# Recognition of the phosphocarrier protein HPr by a helical minibinder

The chosen site on HPr, a phosphocarrier protein from Enterococcus faecalis, poses a problem of mixed chemistry. Its helices display methionine, isoleucine, valine and alanine among hydroxyl groups, amides, a histidine and positively charged side chains. A binder has to cover the nonpolar surface without stripping water from polar groups that it cannot supply with partners.

Target sequence: MEKKEFHIVAETGIHARPATLLVQTASKFNSDINLEYKGKSVNLKSIMGVMSLGVGQGSDVTITVDGADEAEGMAAIVETLQKEGLAE

Starting minibinder, 93 residues: SSVKEILKLAKKIAKYPDEEIEKAKKKYVEKSEDPEKILSKFQIIEALGYMIEEGMKFSEEDEKLLEGNEDAFMRAGKPGEKFIEKYYKEKNQ

Structure prediction before any mutation:
């Protein structure tokens, strides 16, 4: 299991367009991928799950990737967060 | 009710430039009695539209959640789409 914390810096947080990009990235991998915020955990492959968390600017979130491709999955998620300016 | 109707709204909304959607959304929610509730569901519909543009498959979890909440999504999405359409036409005339 890969587990990392991220600080969200995007002005609009994880809103519709960034959320779609994260879901697209996560969906490429077979691992179980979860996004946790304020004690709630959702499937990062579910757009409705991701949007339901209401992650805003300045939020701290935790992502877990658990499966055979967990290393590749986490690396791809980190890359997406950084390229899109979502997290540091 | 139909998930297909929600997806049709999502497709319509995704055709507008992102900047115009954000501006119209701000004005639309200002008129609502419960702006956070309306905005949260409307933003999900926006994201569904982007997923369709990218050729993405919806998760089984998302399909079930849409089917369980069709009326709420239509109540948020249908007026919102009409408001964006009106706002966009007025700005571009």

All structures and outcomes here are computed predictions of interface quality, and no experiment supports them. Target residues are always marked as belonging to HPr, and all others belong to the binder.

In the starting model, the binder's third helix lays I44, A47, Y50 and M51 across HPr A16, R17, T20, I47 and M51. In the following loop, M56 rests on HPr T20, V23 and Q24. The fourth helix gathers D62, L65, L66 and F73 around HPr M48, while D18, in the second helix, forms a salt bridge with HPr R17. Each trial makes one or more swaps in the parent sequence, meaning the best design so far, and is judged against it.

1. D62T is predicted to be neutral, and the parent sequence stays. Aspartate hydrogen-bonds to HPr S46 and to the backbone of HPr I47 and M48, a natural role for a short carboxylate. Threonine keeps only the packing on HPr M48. New packing elsewhere, including Q43 on HPr M51 and I44 on HPr M48, may offset the loss.

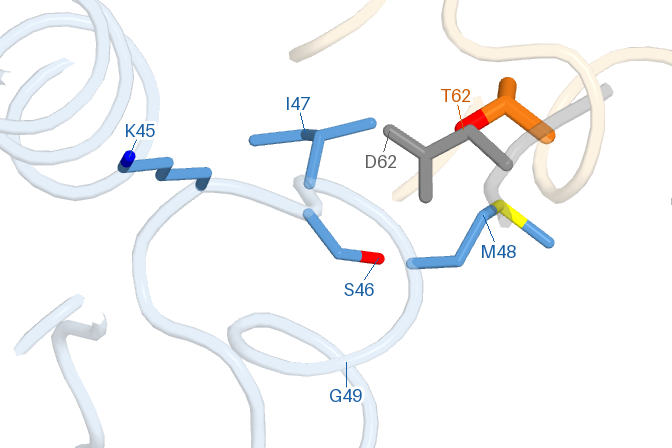
D62T is shown beside HPr S46, I47 and M48, with the old side chain in gray, the new one in orange and target residues in blue. Throughout, dashed lines are the polar contacts of just the one model drawn; the discussion ignores those that don't recur across predictions.

2. Y50R+E61T scores below the parent sequence and is dropped. The tyrosine lies across HPr A16, R17 and T20, whereas arginine gives up that packing and brings a positive charge close to HPr R17. T61 also loses the glutamate's hydrogen bond to HPr N43. Lost packing and repulsion are plausible causes, but the swaps are not tested separately.

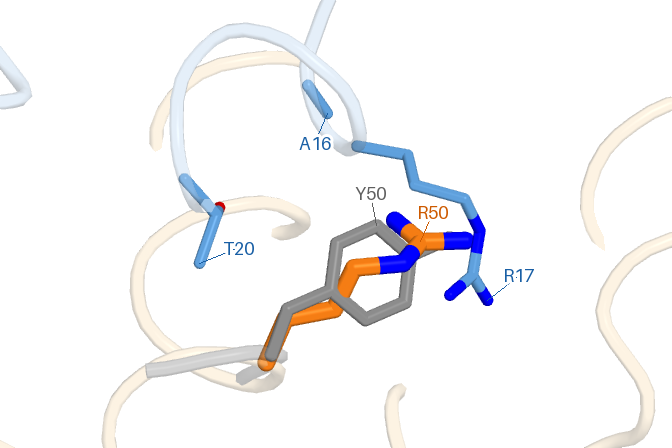
Y50R is shown with HPr A16, R17 and T20.

3. S40I+E54L is predicted to be beneficial and becomes the parent sequence. S40 has no lasting target contact, while isoleucine grazes HPr M51 and S52. E54 only brushes HPr Q24, and leucine extends that light contact to HPr T20 and L21. Q43 and I44 also gain packing on the HPr methionines. More nonpolar surface at the edges of the interface may help seat the third helix, although neither swap can take the credit alone.

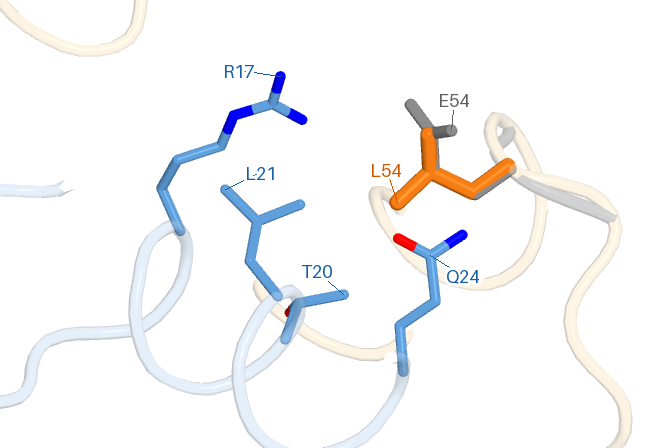
E54L is shown with HPr R17, T20, L21 and Q24.

4. E22S scores about level with the parent sequence and is not kept. Glutamate rests against HPr H15, and the shorter serine makes no stable target contact. This peripheral packing appears dispensable.

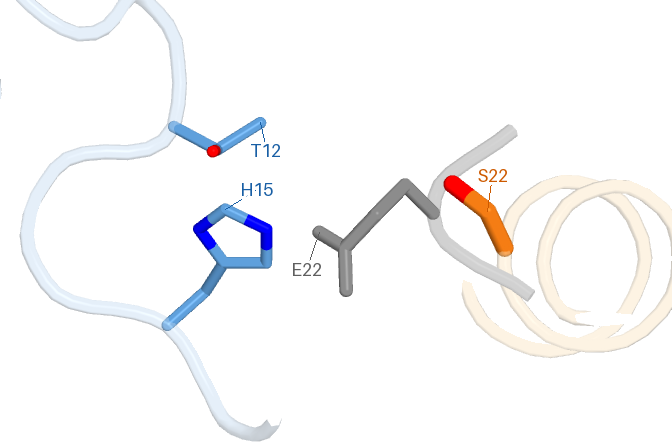
E22S is shown with HPr T12 and H15.

5. For D18H+Q43H, the predicted effect is negative, and the pair is set aside. In the parent sequence, D18 hydrogen-bonds to HPr H15 and lies against HPr R17, but H18 merely skims HPr H15. H43 preserves the packing on HPr M51, while neighboring I44 loses HPr M48. Removing an acid beside the target's arginine is a reasonable explanation, though either swap may contribute.

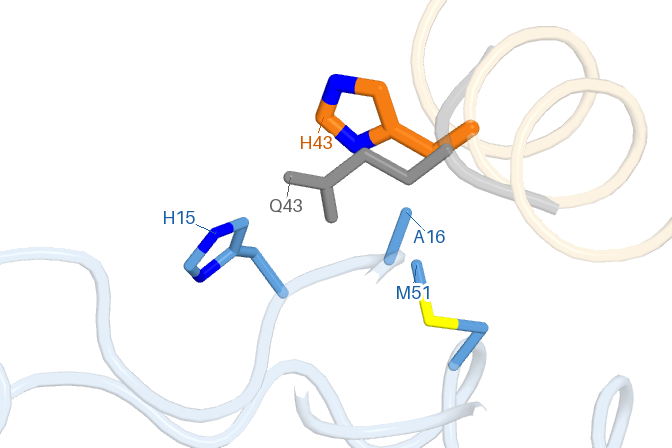
Q43H is shown with HPr H15, A16 and M51.

6. I44L makes the design less likely to bind, by the model, so isoleucine stays. Both isomers pack against HPr M48 and M51, and the contacts do not explain the difference. Isoleucine branches closer to the backbone, a shape that may fit these methionines better.

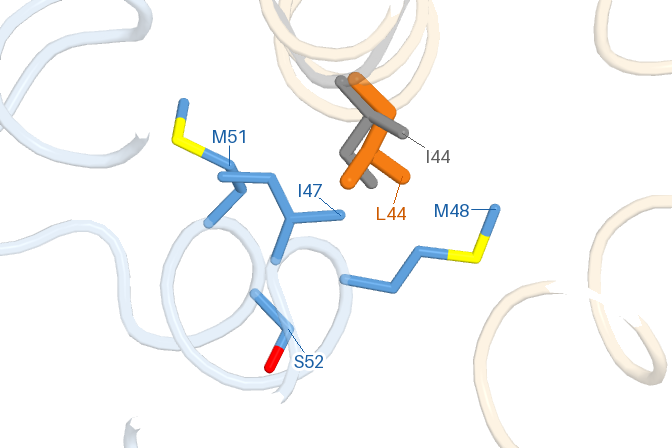
I44L is shown with HPr I47, M48, M51 and S52.

7. M56L probably scores below the parent sequence and is not adopted. The long, flexible methionine spans HPr T20, V23 and Q24, whereas leucine retains only HPr Q24. The binder's M51 picks up HPr V23, but this may not make up for the shorter reach from the loop.

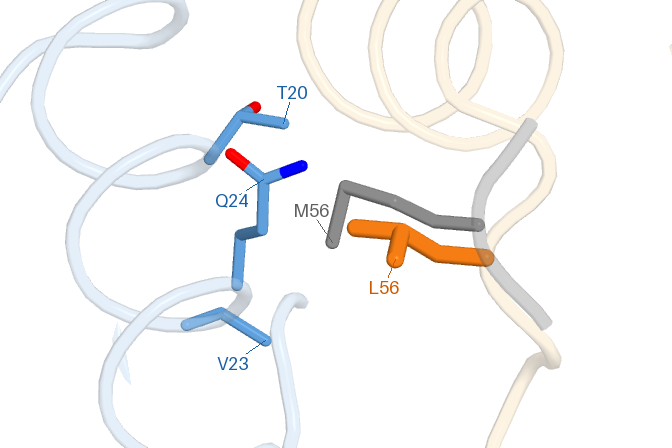
M56L is shown with HPr T20, V23 and Q24.

8. Q43Y+E46F is predicted to be strongly deleterious and is discarded. Before the swaps, Q43 sits against HPr M51 and E46 against HPr A16. Afterward, the binder cannot be placed reliably on the target, so there are no new contacts to interpret. Two aromatic rings a helical turn apart may be too bulky for this part of the interface.

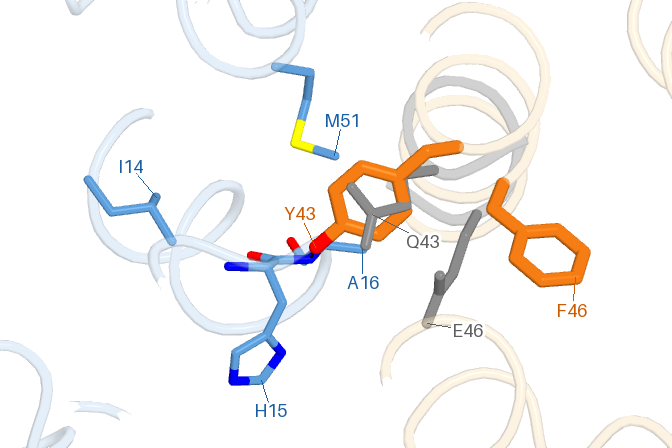
Q43Y+E46F is shown with HPr I14, H15, A16 and M51.

9. D18E scores above the parent sequence and is carried forward. Both acids hydrogen-bond to HPr H15 and pack against HPr R17, so no new partner accounts for the gain. Glutamate's extra methylene may let the same charge reach these residues with less strain.

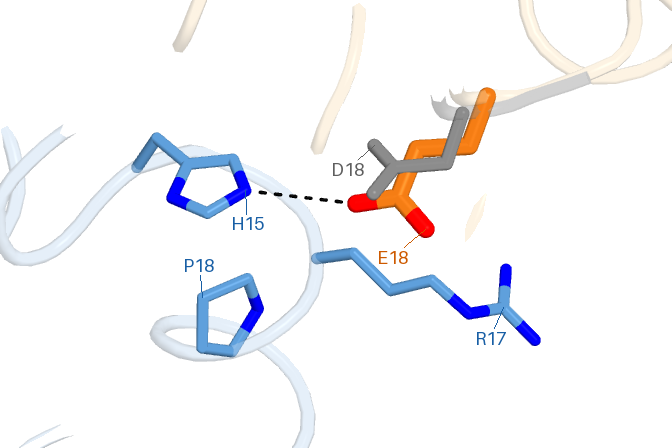
D18E is shown with HPr H15, R17 and P18.

10. E18D+G80Y has a negative predicted effect and is not retained. The restored aspartate forms a salt bridge with HPr R17 but lacks the hydrogen bond to HPr H15, and E46 loses its packing on HPr A16. Position 80 has no persistent target contact in either form. The result agrees with the preference for glutamate in trial 9, although an indirect effect of Y80 is possible.

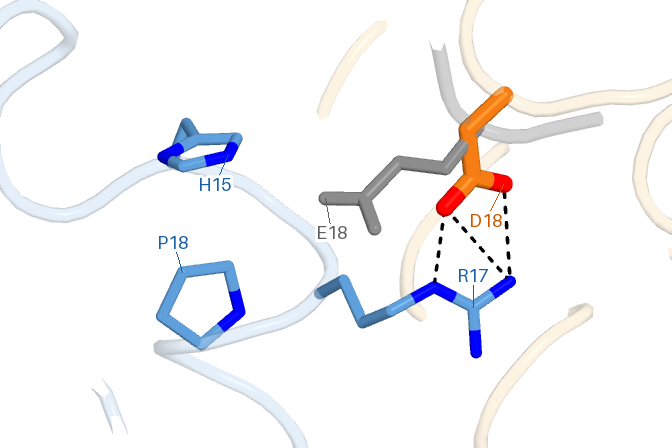
E18D is shown with HPr H15, R17 and P18.

11. Q43F+S59Q scores below the parent sequence, which stands. Phenylalanine keeps the contact with HPr M51, and Q59 packs against HPr K45, which serine only grazes. However, E18 loses its hydrogen bond to HPr H15, and HPr M48 loses both the packing from I44 and its backbone hydrogen bond to D62. The larger side chains may fit locally at the expense of contacts farther away.

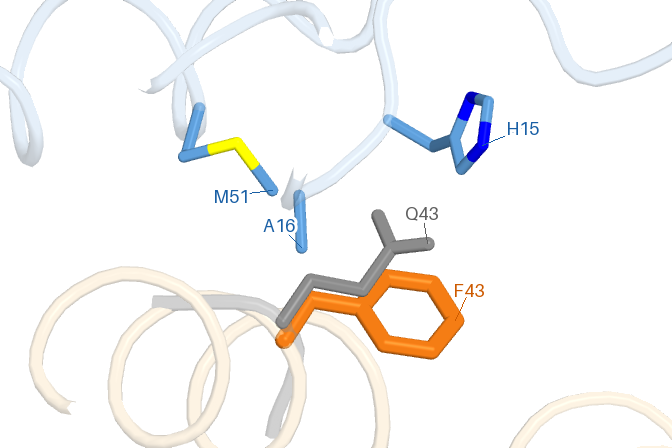
Q43F is shown with HPr H15, A16 and M51.

12. E53Y is predicted to be deleterious, and glutamate is kept. E53 touches HPr R17 only lightly, and tyrosine finds no lasting partner on the target. Because opposite charges attract without close packing, the acid may contribute more than its slight contact suggests.

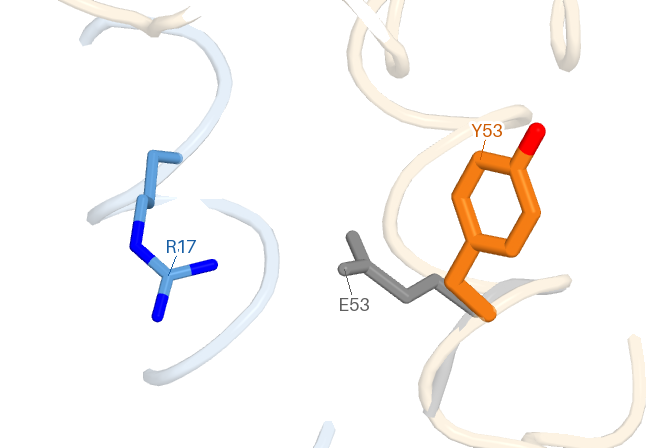
E53Y is shown with HPr R17.

13. Y50Q+M56L scores far below the parent sequence and is dropped. Glutamine still meets HPr A16 and T20 but no longer covers HPr R17, and leucine again reaches only HPr Q24. E18 also loses its packing on HPr R17, as do Q43 and I44 on HPr M51. The fall is larger than for M56L alone in an earlier parent sequence, which suggests that losing the ring adds to the cost.

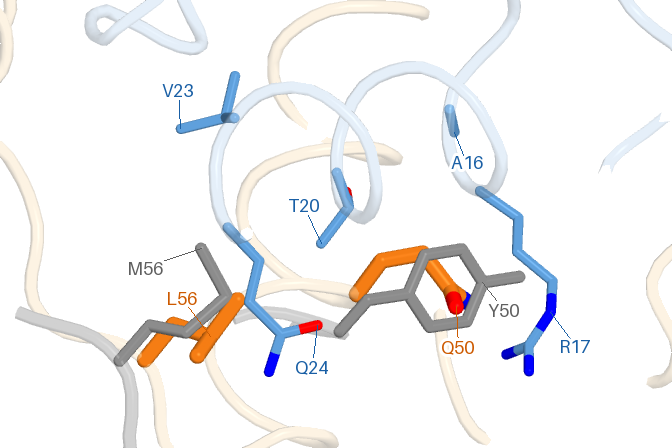
Y50Q+M56L is shown with HPr A16, R17, T20, V23 and Q24.

14. With I40W+E61D, the design is much less likely to bind, by the model, and neither swap is kept. Despite its size, tryptophan only brushes HPr M51 and S52, as isoleucine does. D61 loses the glutamate's light contact with HPr N43 and S46, and adjacent D62 loses its hydrogen bonds to the backbone of HPr I47 and M48. Those bonds also vanish in trial 1 without a net penalty, so they are unlikely to be the whole explanation.

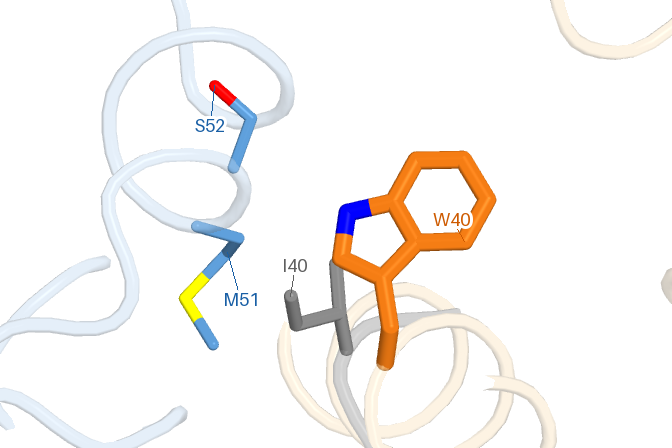
I40W is shown with HPr M51 and S52.

15. The predicted effect of E18Q+Y50Q is strongly negative, and the parent sequence is unchanged. Q18 holds neither HPr H15 nor HPr R17, although it is nearly the size of glutamate. Q50 hydrogen-bonds to HPr R17 and stays on HPr T20, but both it and E46 lose HPr A16. A neutral hydrogen bond to the arginine seems a poor substitute for an acid and an aromatic ring together.

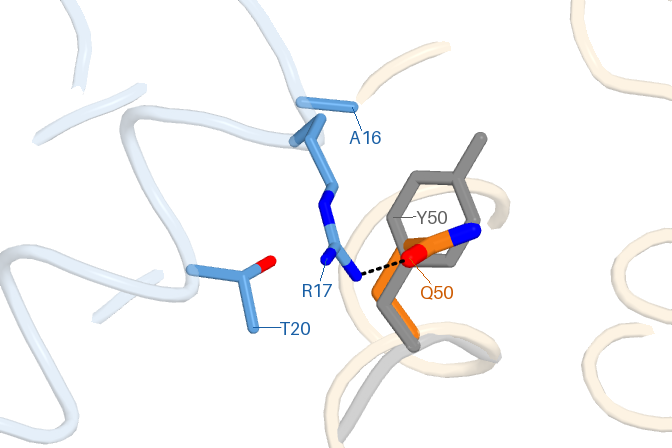
Y50Q is shown with HPr A16, R17 and T20.

16. E33K+F73L scores slightly above the parent sequence and replaces it. Position 33, in a loop, has no stable target contact with either charge. F73 packs against HPr M48, which leucine only grazes, while Q43 gains packing on HPr H15 and E61 on HPr S46. A small resettling of the interface may explain the gain, which cannot be assigned to either swap.

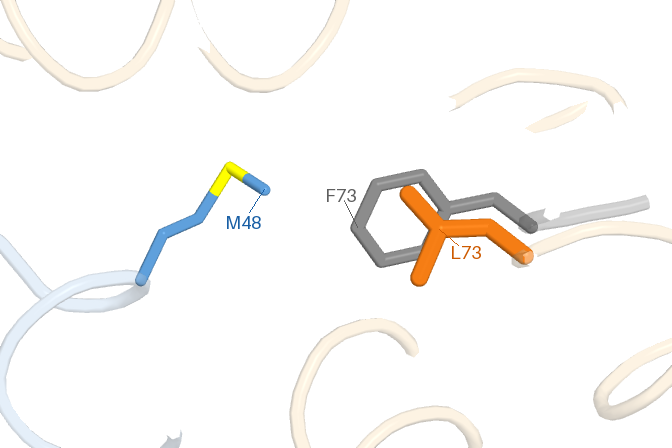
F73L is shown with HPr M48.

17. E22M+I84V is predicted to be neutral and is not carried forward. Methionine turns a glancing contact with HPr T12 and H15 into packing, and position 84 stays off the interface. Meanwhile, A47 gains a backbone hydrogen bond to HPr T20, and the packing acquired in trial 16 disappears. As in trial 4, contact at position 22 seems to matter little overall.

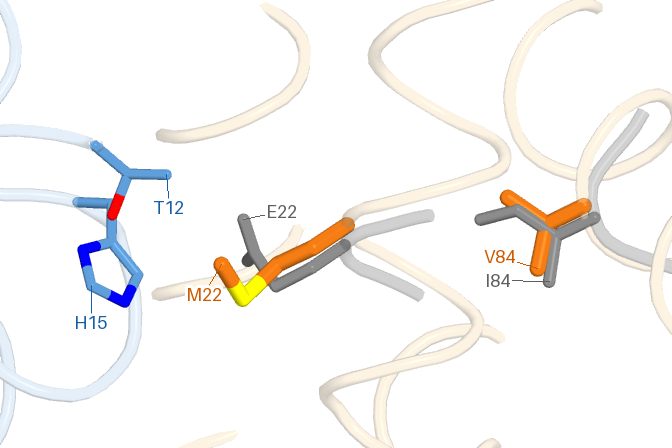
E22M+I84V is shown with HPr T12 and H15.

18. F83A scores about the same as the parent sequence, which is retained. Neither side chain engages the target from this point on the fourth helix. Q43 loses its packing on HPr H15 at no evident cost.

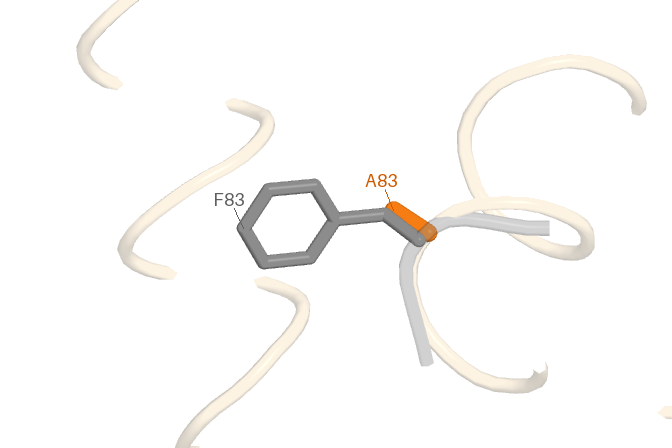
F83A is shown, with no HPr residue close enough to be drawn.

19. M74L has a slightly negative predicted effect, and methionine stays. Neither residue makes lasting contact with the target. Q43 again leaves HPr H15, but the same loss is tolerated in trial 18, so the contacts leave this small decline unexplained.

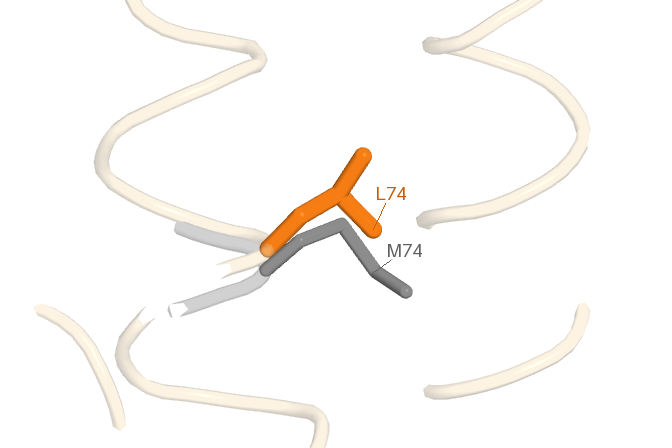
M74L is shown, with no HPr residue near enough to appear.

The best design overall is the one from trial 16, which carries D18E+E33K+S40I+E54L+F73L. It scores far above the starting design, and its interface is predicted with confidence.

Final sequence: SSVKEILKLAKKIAKYPEEEIEKAKKKYVEKSKDPEKILIKFQIIEALGYMIELGMKFSEEDEKLLEGNEDALMRAGKPGEKFIEKYYKEKNQ

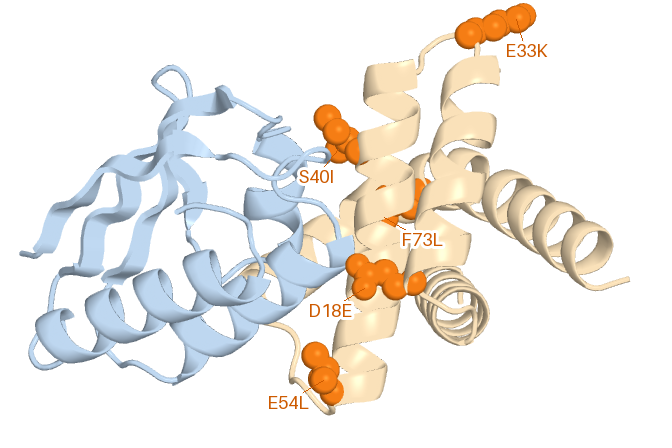
The whole final complex is shown with HPr in pale blue, the binder in pale orange and the side chains that differ from the start as orange spheres.

Against this target, the predictions favor a closely fitted, largely nonpolar center. I44 meets HPr M48 and M51, A47 and the binder's M51 cover HPr I47, and L65 rests on HPr M48. Of these positions only 44 is tested, and there isoleucine is preferred even to leucine. The model also favors the aromatic Y50 across HPr A16, R17 and T20, and probably the long M56 across HPr T20, V23 and Q24. At the edges, the aliphatic I40 and L54 are beneficial as a pair.

Around that center, the predictions favor acids near HPr H15 and R17, with glutamate preferred to aspartate at position 18 and to tyrosine at position 53. E61 and D62 supply hydrogen bonds to HPr N43, S46 and the nearby backbone, although threonine is tolerated at 62 in the starting design. Positions 22 and 83 accept the changes tried.

The designs to avoid, by the model, include those that put a positive charge beside HPr R17, remove the acid at 18 or the ring at 50, or bring aromatic bulk to 40, 43 or 46, though this evidence comes from paired swaps. An added contact is not enough by itself: a salt bridge from E53 to HPr R17 appears in several variants that score below their parent sequence. The predictions favor side chains whose length, shape and charge suit their own patch while leaving the rest of the interface well seated.